# A nanobody against a Corynebacterium Nudix hydrolase domain-containing protein

Target sequence: MSENPTSPSSTADISEIVAIVLRDTHGRVLVIRATSTPEFVLPFGSIDTTIDPARAAQLIAHEAVRAVIDMSKLRRLATYVSSAANGAPETIHAHVYVYEEEISVAHPDKEIAELAWVDPAAPDVEIAPLLKERVFPAL

Starting nanobody, numbered sequentially along the chain: QVQLVESGGGLVQAGGSLRLSCAASGSTFSIIKMGWYRQAPGKQRELVAAIINRRRLKYADSVKGRFTLSRDNAKNTVYLQMNSLKPEDTAVYYCNVEGYSEYWGQGTQVTVSS

Predicted structure:
Amino acid sequence: MSENPTSPSSTADISEIVAIVLRDTHGRVLVIRATSTPEFVLPFGSIDTTIDPARAAQLIAHEAVRAVIDMSKLRRLATYVSSAANGAPETIHAHVYVYEEEISVAHPDKEIAELAWVDPAAPDVEIAPLLKERVFPAL
Amino acid sequence: QVQLVESGGGLVQAGGSLRLSCAASGSTFSIIKMGWYRQAPGKQRELVAAIINRRRLKYADSVKGRFTLSRDNAKNTVYLQMNSLKPEDTAVYYCNVEGYSEYWGQGTQVTVSS
Repeated sequence: MSENPTSPSSTADISEIVAIVLRDTHGRVLVIRATSTPEFVLPFGSIDTTIDPARAAQLIAHEAVRAVIDMSKLRRLATYVSSAANGAPETIHAHVYVYEEEISVAHPDKEIAELAWVDPAAPDVEIAPLLKERVFPAL
Repeated sequence: QVQLVESGGGLVQAGGSLRLSCAASGSTFSIIKMGWYRQAPGKQRELVAAIINRRRLKYADSVKGRFTLSRDNAKNTVYLQMNSLKPEDTAVYYCNVEGYSEYWGQGTQVTVSS
């Protein structure tokens, strides 16, 4: 299999995702992992032009961990630019939101293999590079 | 959880066309890849076409220019339009969806007679 040289997968190939920072009463951040990968990530989802990213963050929190989000307490942290996880030429724009209220309960969707609450200053599980290098230092 | 509903396979003469569809439901925000693989008897399963992060299209060399993948984001459905079909395209076609987990459809037979 090969890609066409004029393919949209060149350096202009940009994908939009939304992720949400949820914290417990100890300031630890909720991260999740699928069975197929060793890295923990924030709850995330893909968006297109038909949905407001903040609304998507609310829906993603509910879909992934059944967290109910008050939109008035949701704050945009930043948009981060990174490379695709598998080395593809795709560029990812990650819109990261922080929920400004602590949560105490998270019920992971059945497809999530593992949920962890991690100290962003000293994470004790394998954390995706974007989260470790960019998001956690900014919190 | 993601559930998949496939449709559209069948028997067609060489030079003809078919359209496959795969609708995903359930936990759809987490879906980052949707597409089609195929497997002919005695061969390994191979990628036919995929759309990644709702934008990036990939095609196998053998189908490029003849097959077109499109996605209806509102319905979380991908369509594979297969034109100028050849006997070599005969295979079971499987919908593949990747999110937090990987999901496969049951497969649909495409048979192209010469």

Every structure and binding outcome here comes from computation, not experiment.

## The CDR loops and the surface around target F44

In the first round, under S30R, N53H and L57P, predicted binding is worse. In the parent sequence, S30 hydrogen-bonds to target E63 and E111, N53 lies against target S15 and hydrogen-bonds to E90, and L57 has no steady partner. The variant yields no reliable pose, so we cannot say which replacement matters.

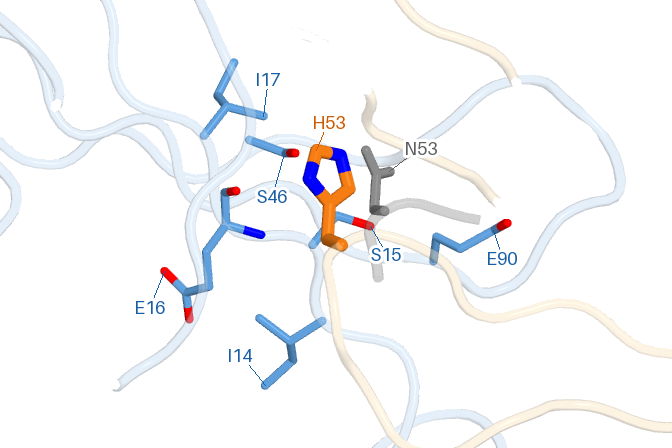
N53H near target S15, E16 and E90, with the old side chain gray, the new one orange and target residues blue. These views use one predicted model apiece and draw its polar contacts as dashes; the text counts only contacts that most of the models share.

Assuming the binder acquires R56K, L57D and Y100L, the complex is expected to be less stable. The parent's R56 rests on target D13, while Y100 packs among target I32, F44, A64, E111 and I112 and hydrogen-bonds to the F44 backbone. Leucine cannot make that bond, but with several changes and no dependable pose, this is only a suspicion.

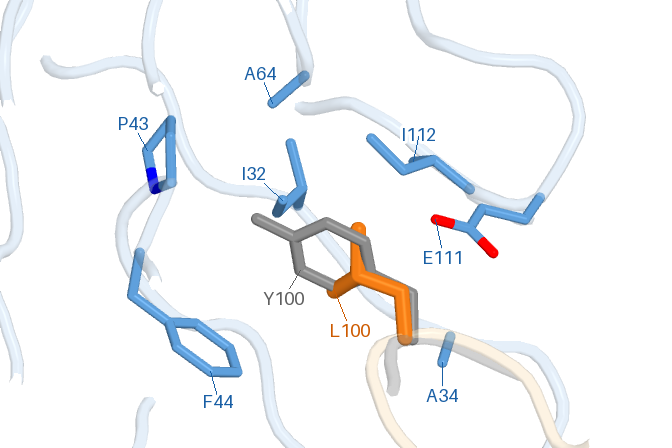
Y100L laid onto the parent's pose, near target I32, F44 and E111.

For the binder carrying T28Y, N53K and Y100I, modelled association is disfavored relative to the parent sequence. These replacements alter both the Y100 site and T28, whose backbone bonds to target E63. Lysine might seem a natural partner for target E90, but no trustworthy pose emerges to show it.

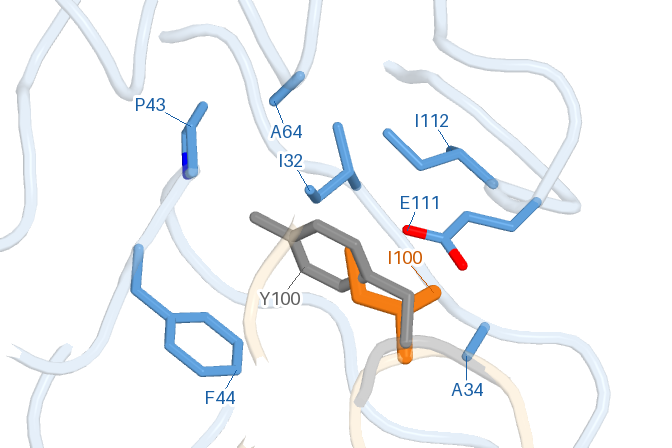
Y100I laid onto the parent's pose, near target I32, P43 and F44.

Under T28Y, R55Y and Y100R, computed binding is worse, and the pose is again uncertain. The parent's R55 packs on target I14 and bonds to its backbone. Arginine at 100 could in principle pair with target E111, but it brings charge to a partly hydrophobic site.

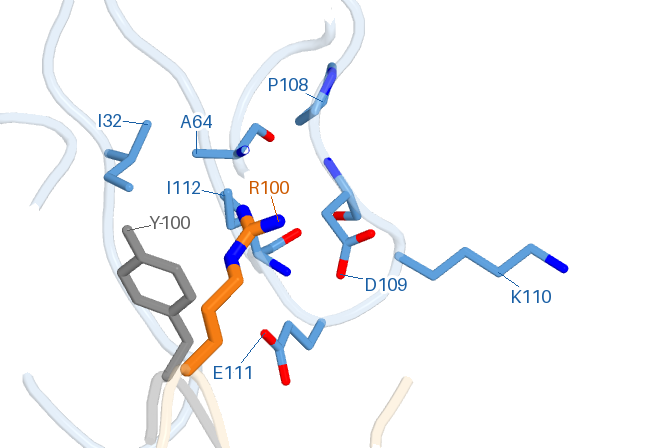
Y100R laid onto the parent's pose, near target I32, D109 and E111.

With I52M, N53D and Y100K, the predicted complex is less stable and cannot be placed with confidence. The parent's I52 only grazes target S15 and E90. Aspartate at 53 might repel E90, and lysine lacks the ring of Y100, though these effects cannot be separated. The starting sequence remains the parent.

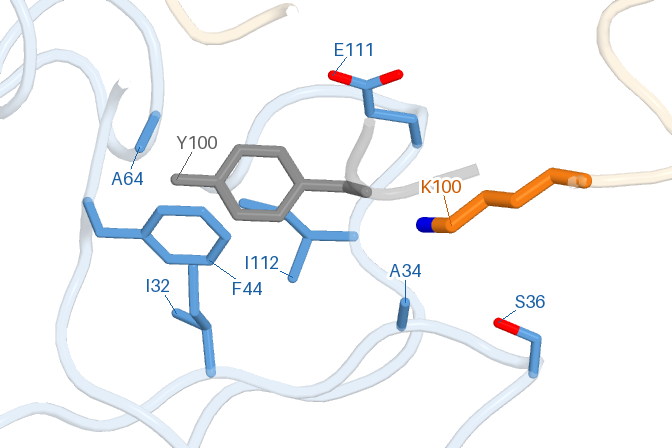
Y100K laid onto the parent's pose, near target I32, F44 and E111.

## CDR1 and CDR3 beside target E111 and E90

For the binder carrying I31Y, predicted association is favored, and this becomes the parent sequence. Isoleucine only brushes target S46, and tyrosine brushes S46 and E111, so direct contact explains little. The pose shifts, however: binder V2 settles on target E111 and Y100 trades target A64 for V41, while Q1 and N73 lose hydrogen bonds. The gain probably comes from this reseating, which also brings binder E98 close to target E90.

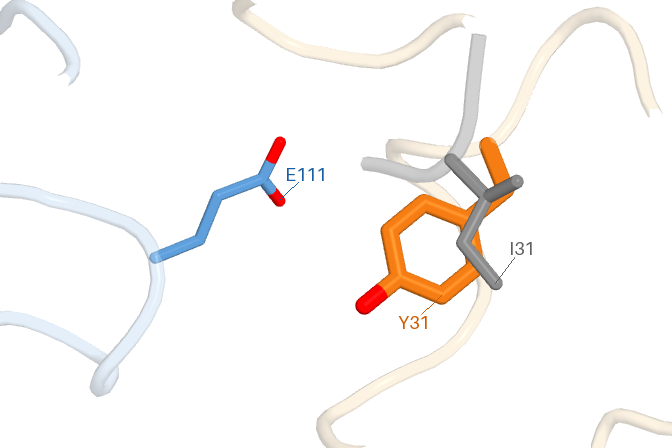
I31Y beside target E111.

Under E98R, modelled binding is better, and the replacement is carried forward. Where glutamate faced a like charge, arginine packs on target E90 and forms a salt bridge. Turning repulsion into attraction plausibly outweighs the loss of a hydrogen bond from binder S101 to target S36.

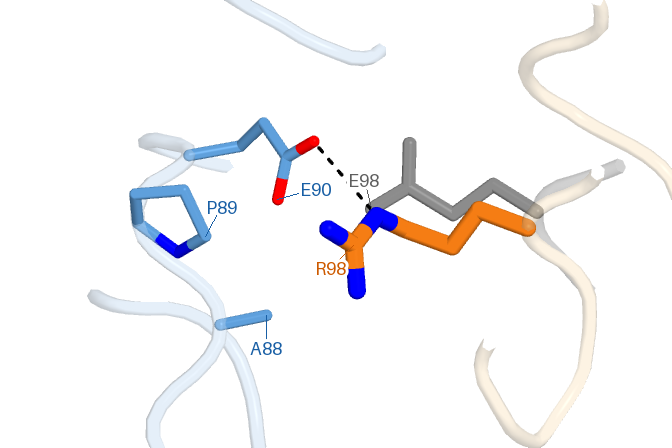
E98R beside target A88, P89 and E90.

Assuming the binder acquires S30L, the complex is expected to be less stable. Serine hydrogen-bonds to target E111, whereas leucine packs on target E63 and A64. The neighboring T28 and F29 also lose contacts with E63. A small polar residue seems better suited to this acidic spot.

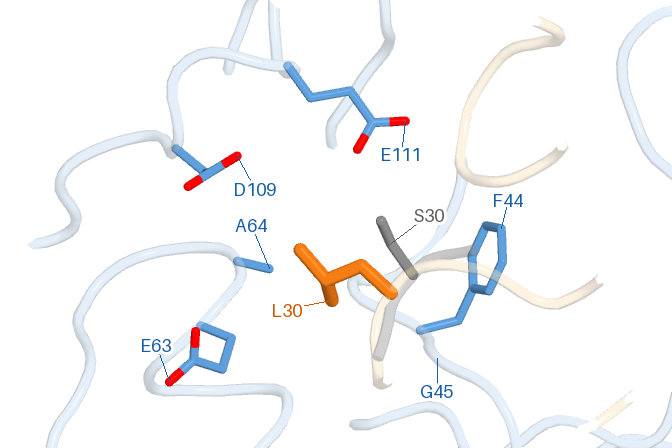
S30L among target E63, A64 and E111.

For the binder carrying Y103Q, computed association is disfavored. Tyrosine both packs on target E111 and hydrogen-bonds to it, while glutamine keeps no lasting contact. Polarity alone appears insufficient, presumably because the ring supplies reach and a packing surface.

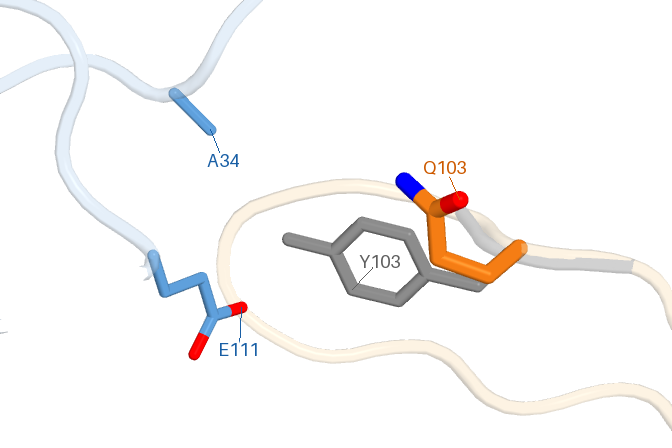
Y103Q near target A34 and E111.

## CDR2 and its neighbors along the target's strands

Under I52N, predicted binding is worse. Isoleucine lightly touches target I14 and S15, and asparagine makes a new hydrogen bond to target D13. However, binder R55 loses its salt bridge with target E16, and F29 and Y100 lose backbone bonds to target E63 and E111. The new contacts apparently do not repay those losses.

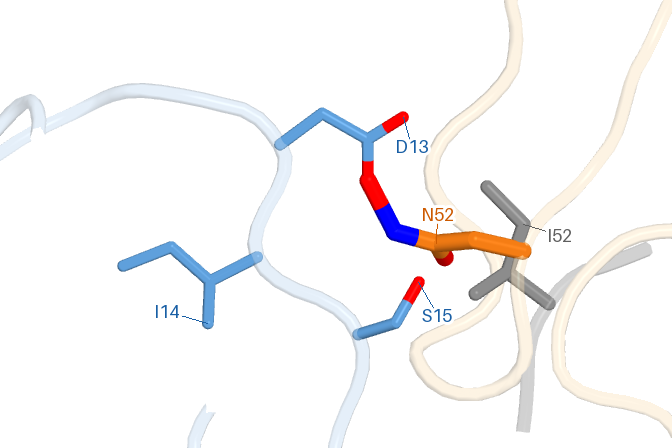
I52N beside target D13, I14 and S15.

Assuming the binder acquires I32M, the modelled complex is far less stable. The binder's I32 packs on target I17 and S46, but methionine merely grazes target E111. The pose shifts, and binder S27 and T28 lose their bonds to target E63, although S30 gains one. The compact, branched isoleucine probably helps seat CDR1 against the strands.

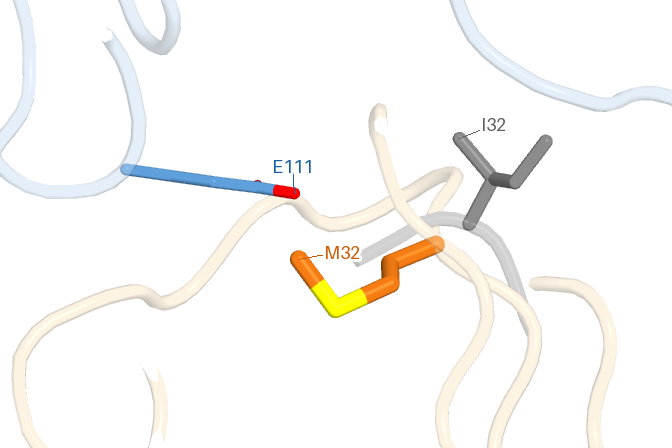
I32M near target E111, with the old binder laid onto the new pose.

For the binder carrying R55T, Y100L and Y103N, predicted association is strongly disfavored. Threonine gives up the salt bridge to target E16 and a bond to the I47 backbone. In a shifted pose, leucine still packs on target I32 and E111 but loses V41, P43 and F44, including the hydrogen bond. Asparagine at 103 loses hold of E111. Any of these could contribute.

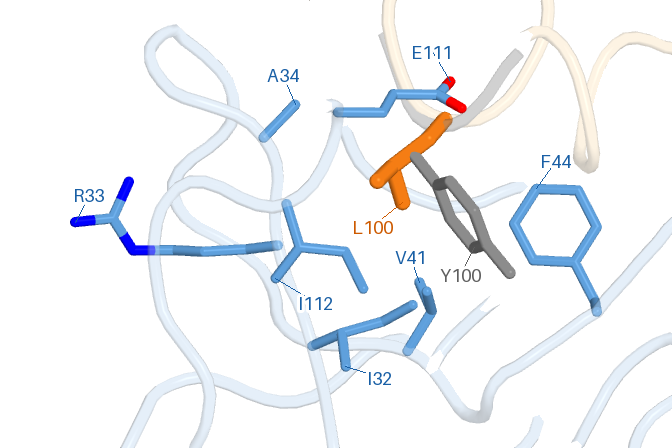
Y100L among target I32, A34, F44 and E111.

Under R54V, computed binding is worse. Arginine only skims target S46 in this parent, and valine only skims target T49, so direct contacts do not explain the result. Binder F29 does lose its packing on target I60, and removing a positive charge near target D48 may also matter.

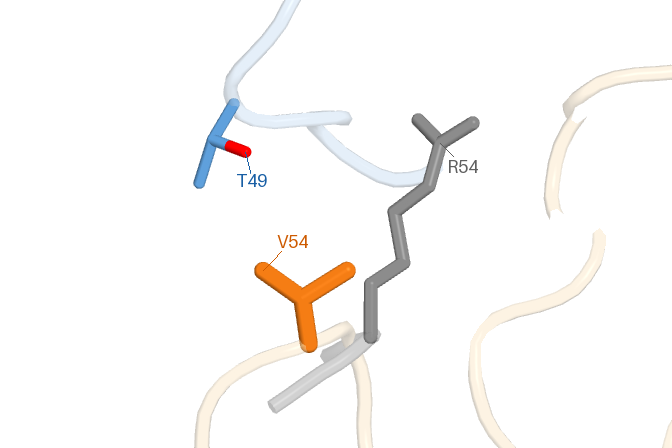
R54V near target T49, with the old binder laid onto the new pose.

With F29R, R56E and R98N, the complex is predicted to be more stable, and all three enter the parent sequence. Arginine at 29 keeps phenylalanine's backbone bonds to target S46 and E63 and its packing on L59, I60 and E63, while adding a salt bridge to D48. Its long aliphatic stem can evidently stand in for the ring.

Meanwhile, E56 drops the bond to the target I14 backbone, which binder N53 now engages, and N98 gives up the salt bridge to target E90 without restoring the original repulsion. The new bridge at 29 is an appealing explanation, but no variant isolates it.

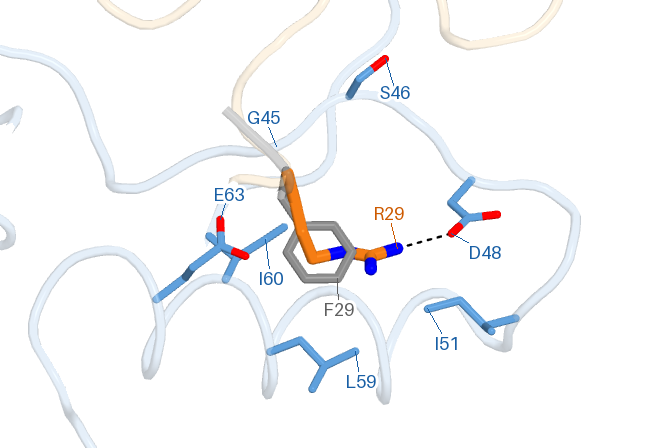
F29R among target S46, D48, L59, I60 and E63.

## CDR3 and the target's V41 to F44 segment

For the binder carrying Y100F, modelled association is strongly disfavored. Tyrosine packs on target I32, V41, P43, F44 and E111, and its hydroxyl bonds to the F44 backbone. Phenylalanine removes only that hydroxyl, yet no reliable pose remains. I infer that this hydrogen bond helps fix the ring in place, which fits the poor showing of every other variant replacing Y100.

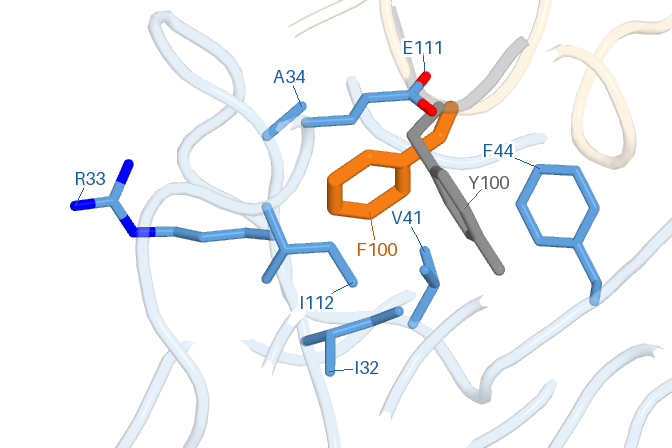
Y100F laid onto the parent's pose, near target I32, V41 and F44.

Under T28L, Y100S and Y103D, predicted binding is far worse, with no dependable pose. T28 touches target E63 and E111 only lightly in this parent, so the tyrosines are the likelier losses. Serine has a hydroxyl but lacks the reach and bulk of Y100, and aspartate at 103 could repel target E111.

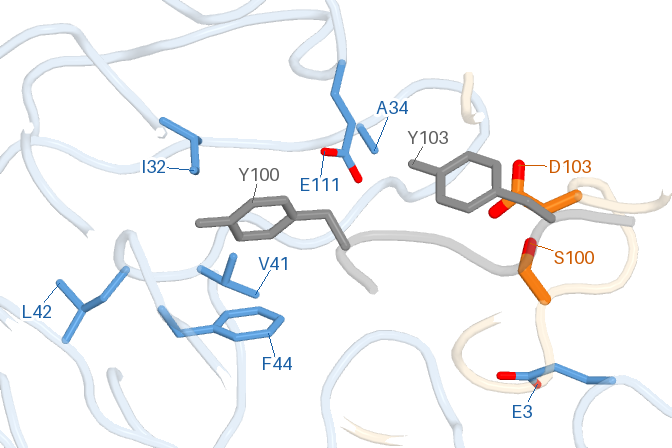
Y100S and Y103D laid onto the parent's pose, near target V41, F44 and E111.

Assuming the binder acquires I52Y, Y100S and E102I, the complex is expected to be far less stable, and its pose is unresolved. The parent's I52 just reaches target I14, and E102 has no steady partner. Losing the Y100 contacts is the most plausible cause, though the other replacements may add to it.

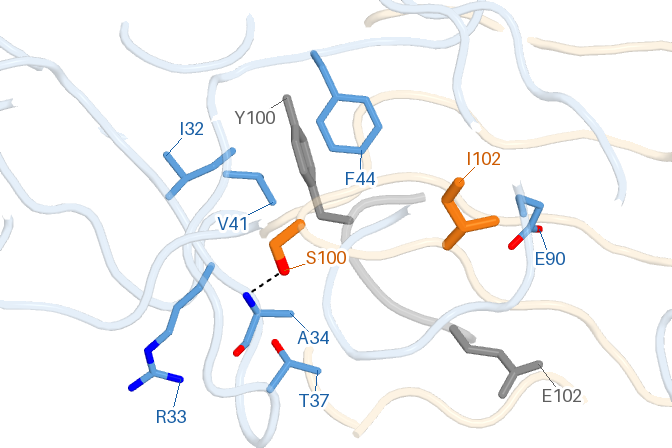
Y100S and E102I near target I32, V41, F44 and E90.

For the binder carrying E102V, computed association is disfavored. Neither side chain holds a steady contact with the target, so any effect is probably indirect. In CDR2, N53 loses its bond to the target I14 backbone and R54 its packing on target D48, while R55 gains contact with target T49.

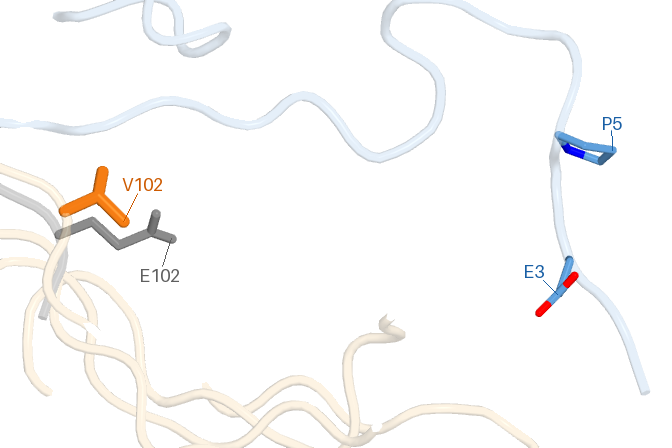
E102V near target E3 and P5.

## The assembled interface

The best design carries F29R, I31Y, R56E and E98N relative to the start. Its predicted binding is far better, and its interface is modelled with confidence.

Final sequence: QVQLVESGGGLVQAGGSLRLSCAASGSTRSYIKMGWYRQAPGKQRELVAAIINRRELKYADSVKGRFTLSRDNAKNTVYLQMNSLKPEDTAVYYCNVNGYSEYWGQGTQVTVSS

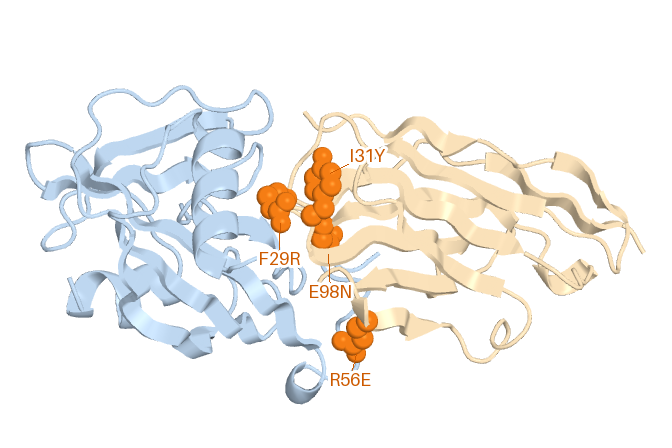
The final complex, with the target pale blue, the binder pale orange and side chains that differ from the start as orange spheres.

## What this target wants from a binder

The predictions favor tyrosine at binder position 100, with its ring against target I32, V41, P43 and F44 and its hydroxyl on the F44 backbone. They also favor Y103 against target E111, a small polar residue at 30, and isoleucine at 32 against the target's strands. Tyrosine at 31 seems to help through the overall pose.

Around this core, the models favor positive partners for the target's acids: binder R29 and R54 for D48, R55 for E16, and K58 for D13. Position 29 also needs enough nonpolar length to cover target L59 and I60, and binder N53 supplies hydrogen bonds to the backbone of target I14 and E16.

The predictions argue against an acid at binder 98 facing target E90, against replacing Y100 even with phenylalanine, and against exchanging S30 for hydrophobic bulk. Binder I52 and E102 are also best kept, since the single replacements tried there weaken predicted binding despite their slight or absent contacts.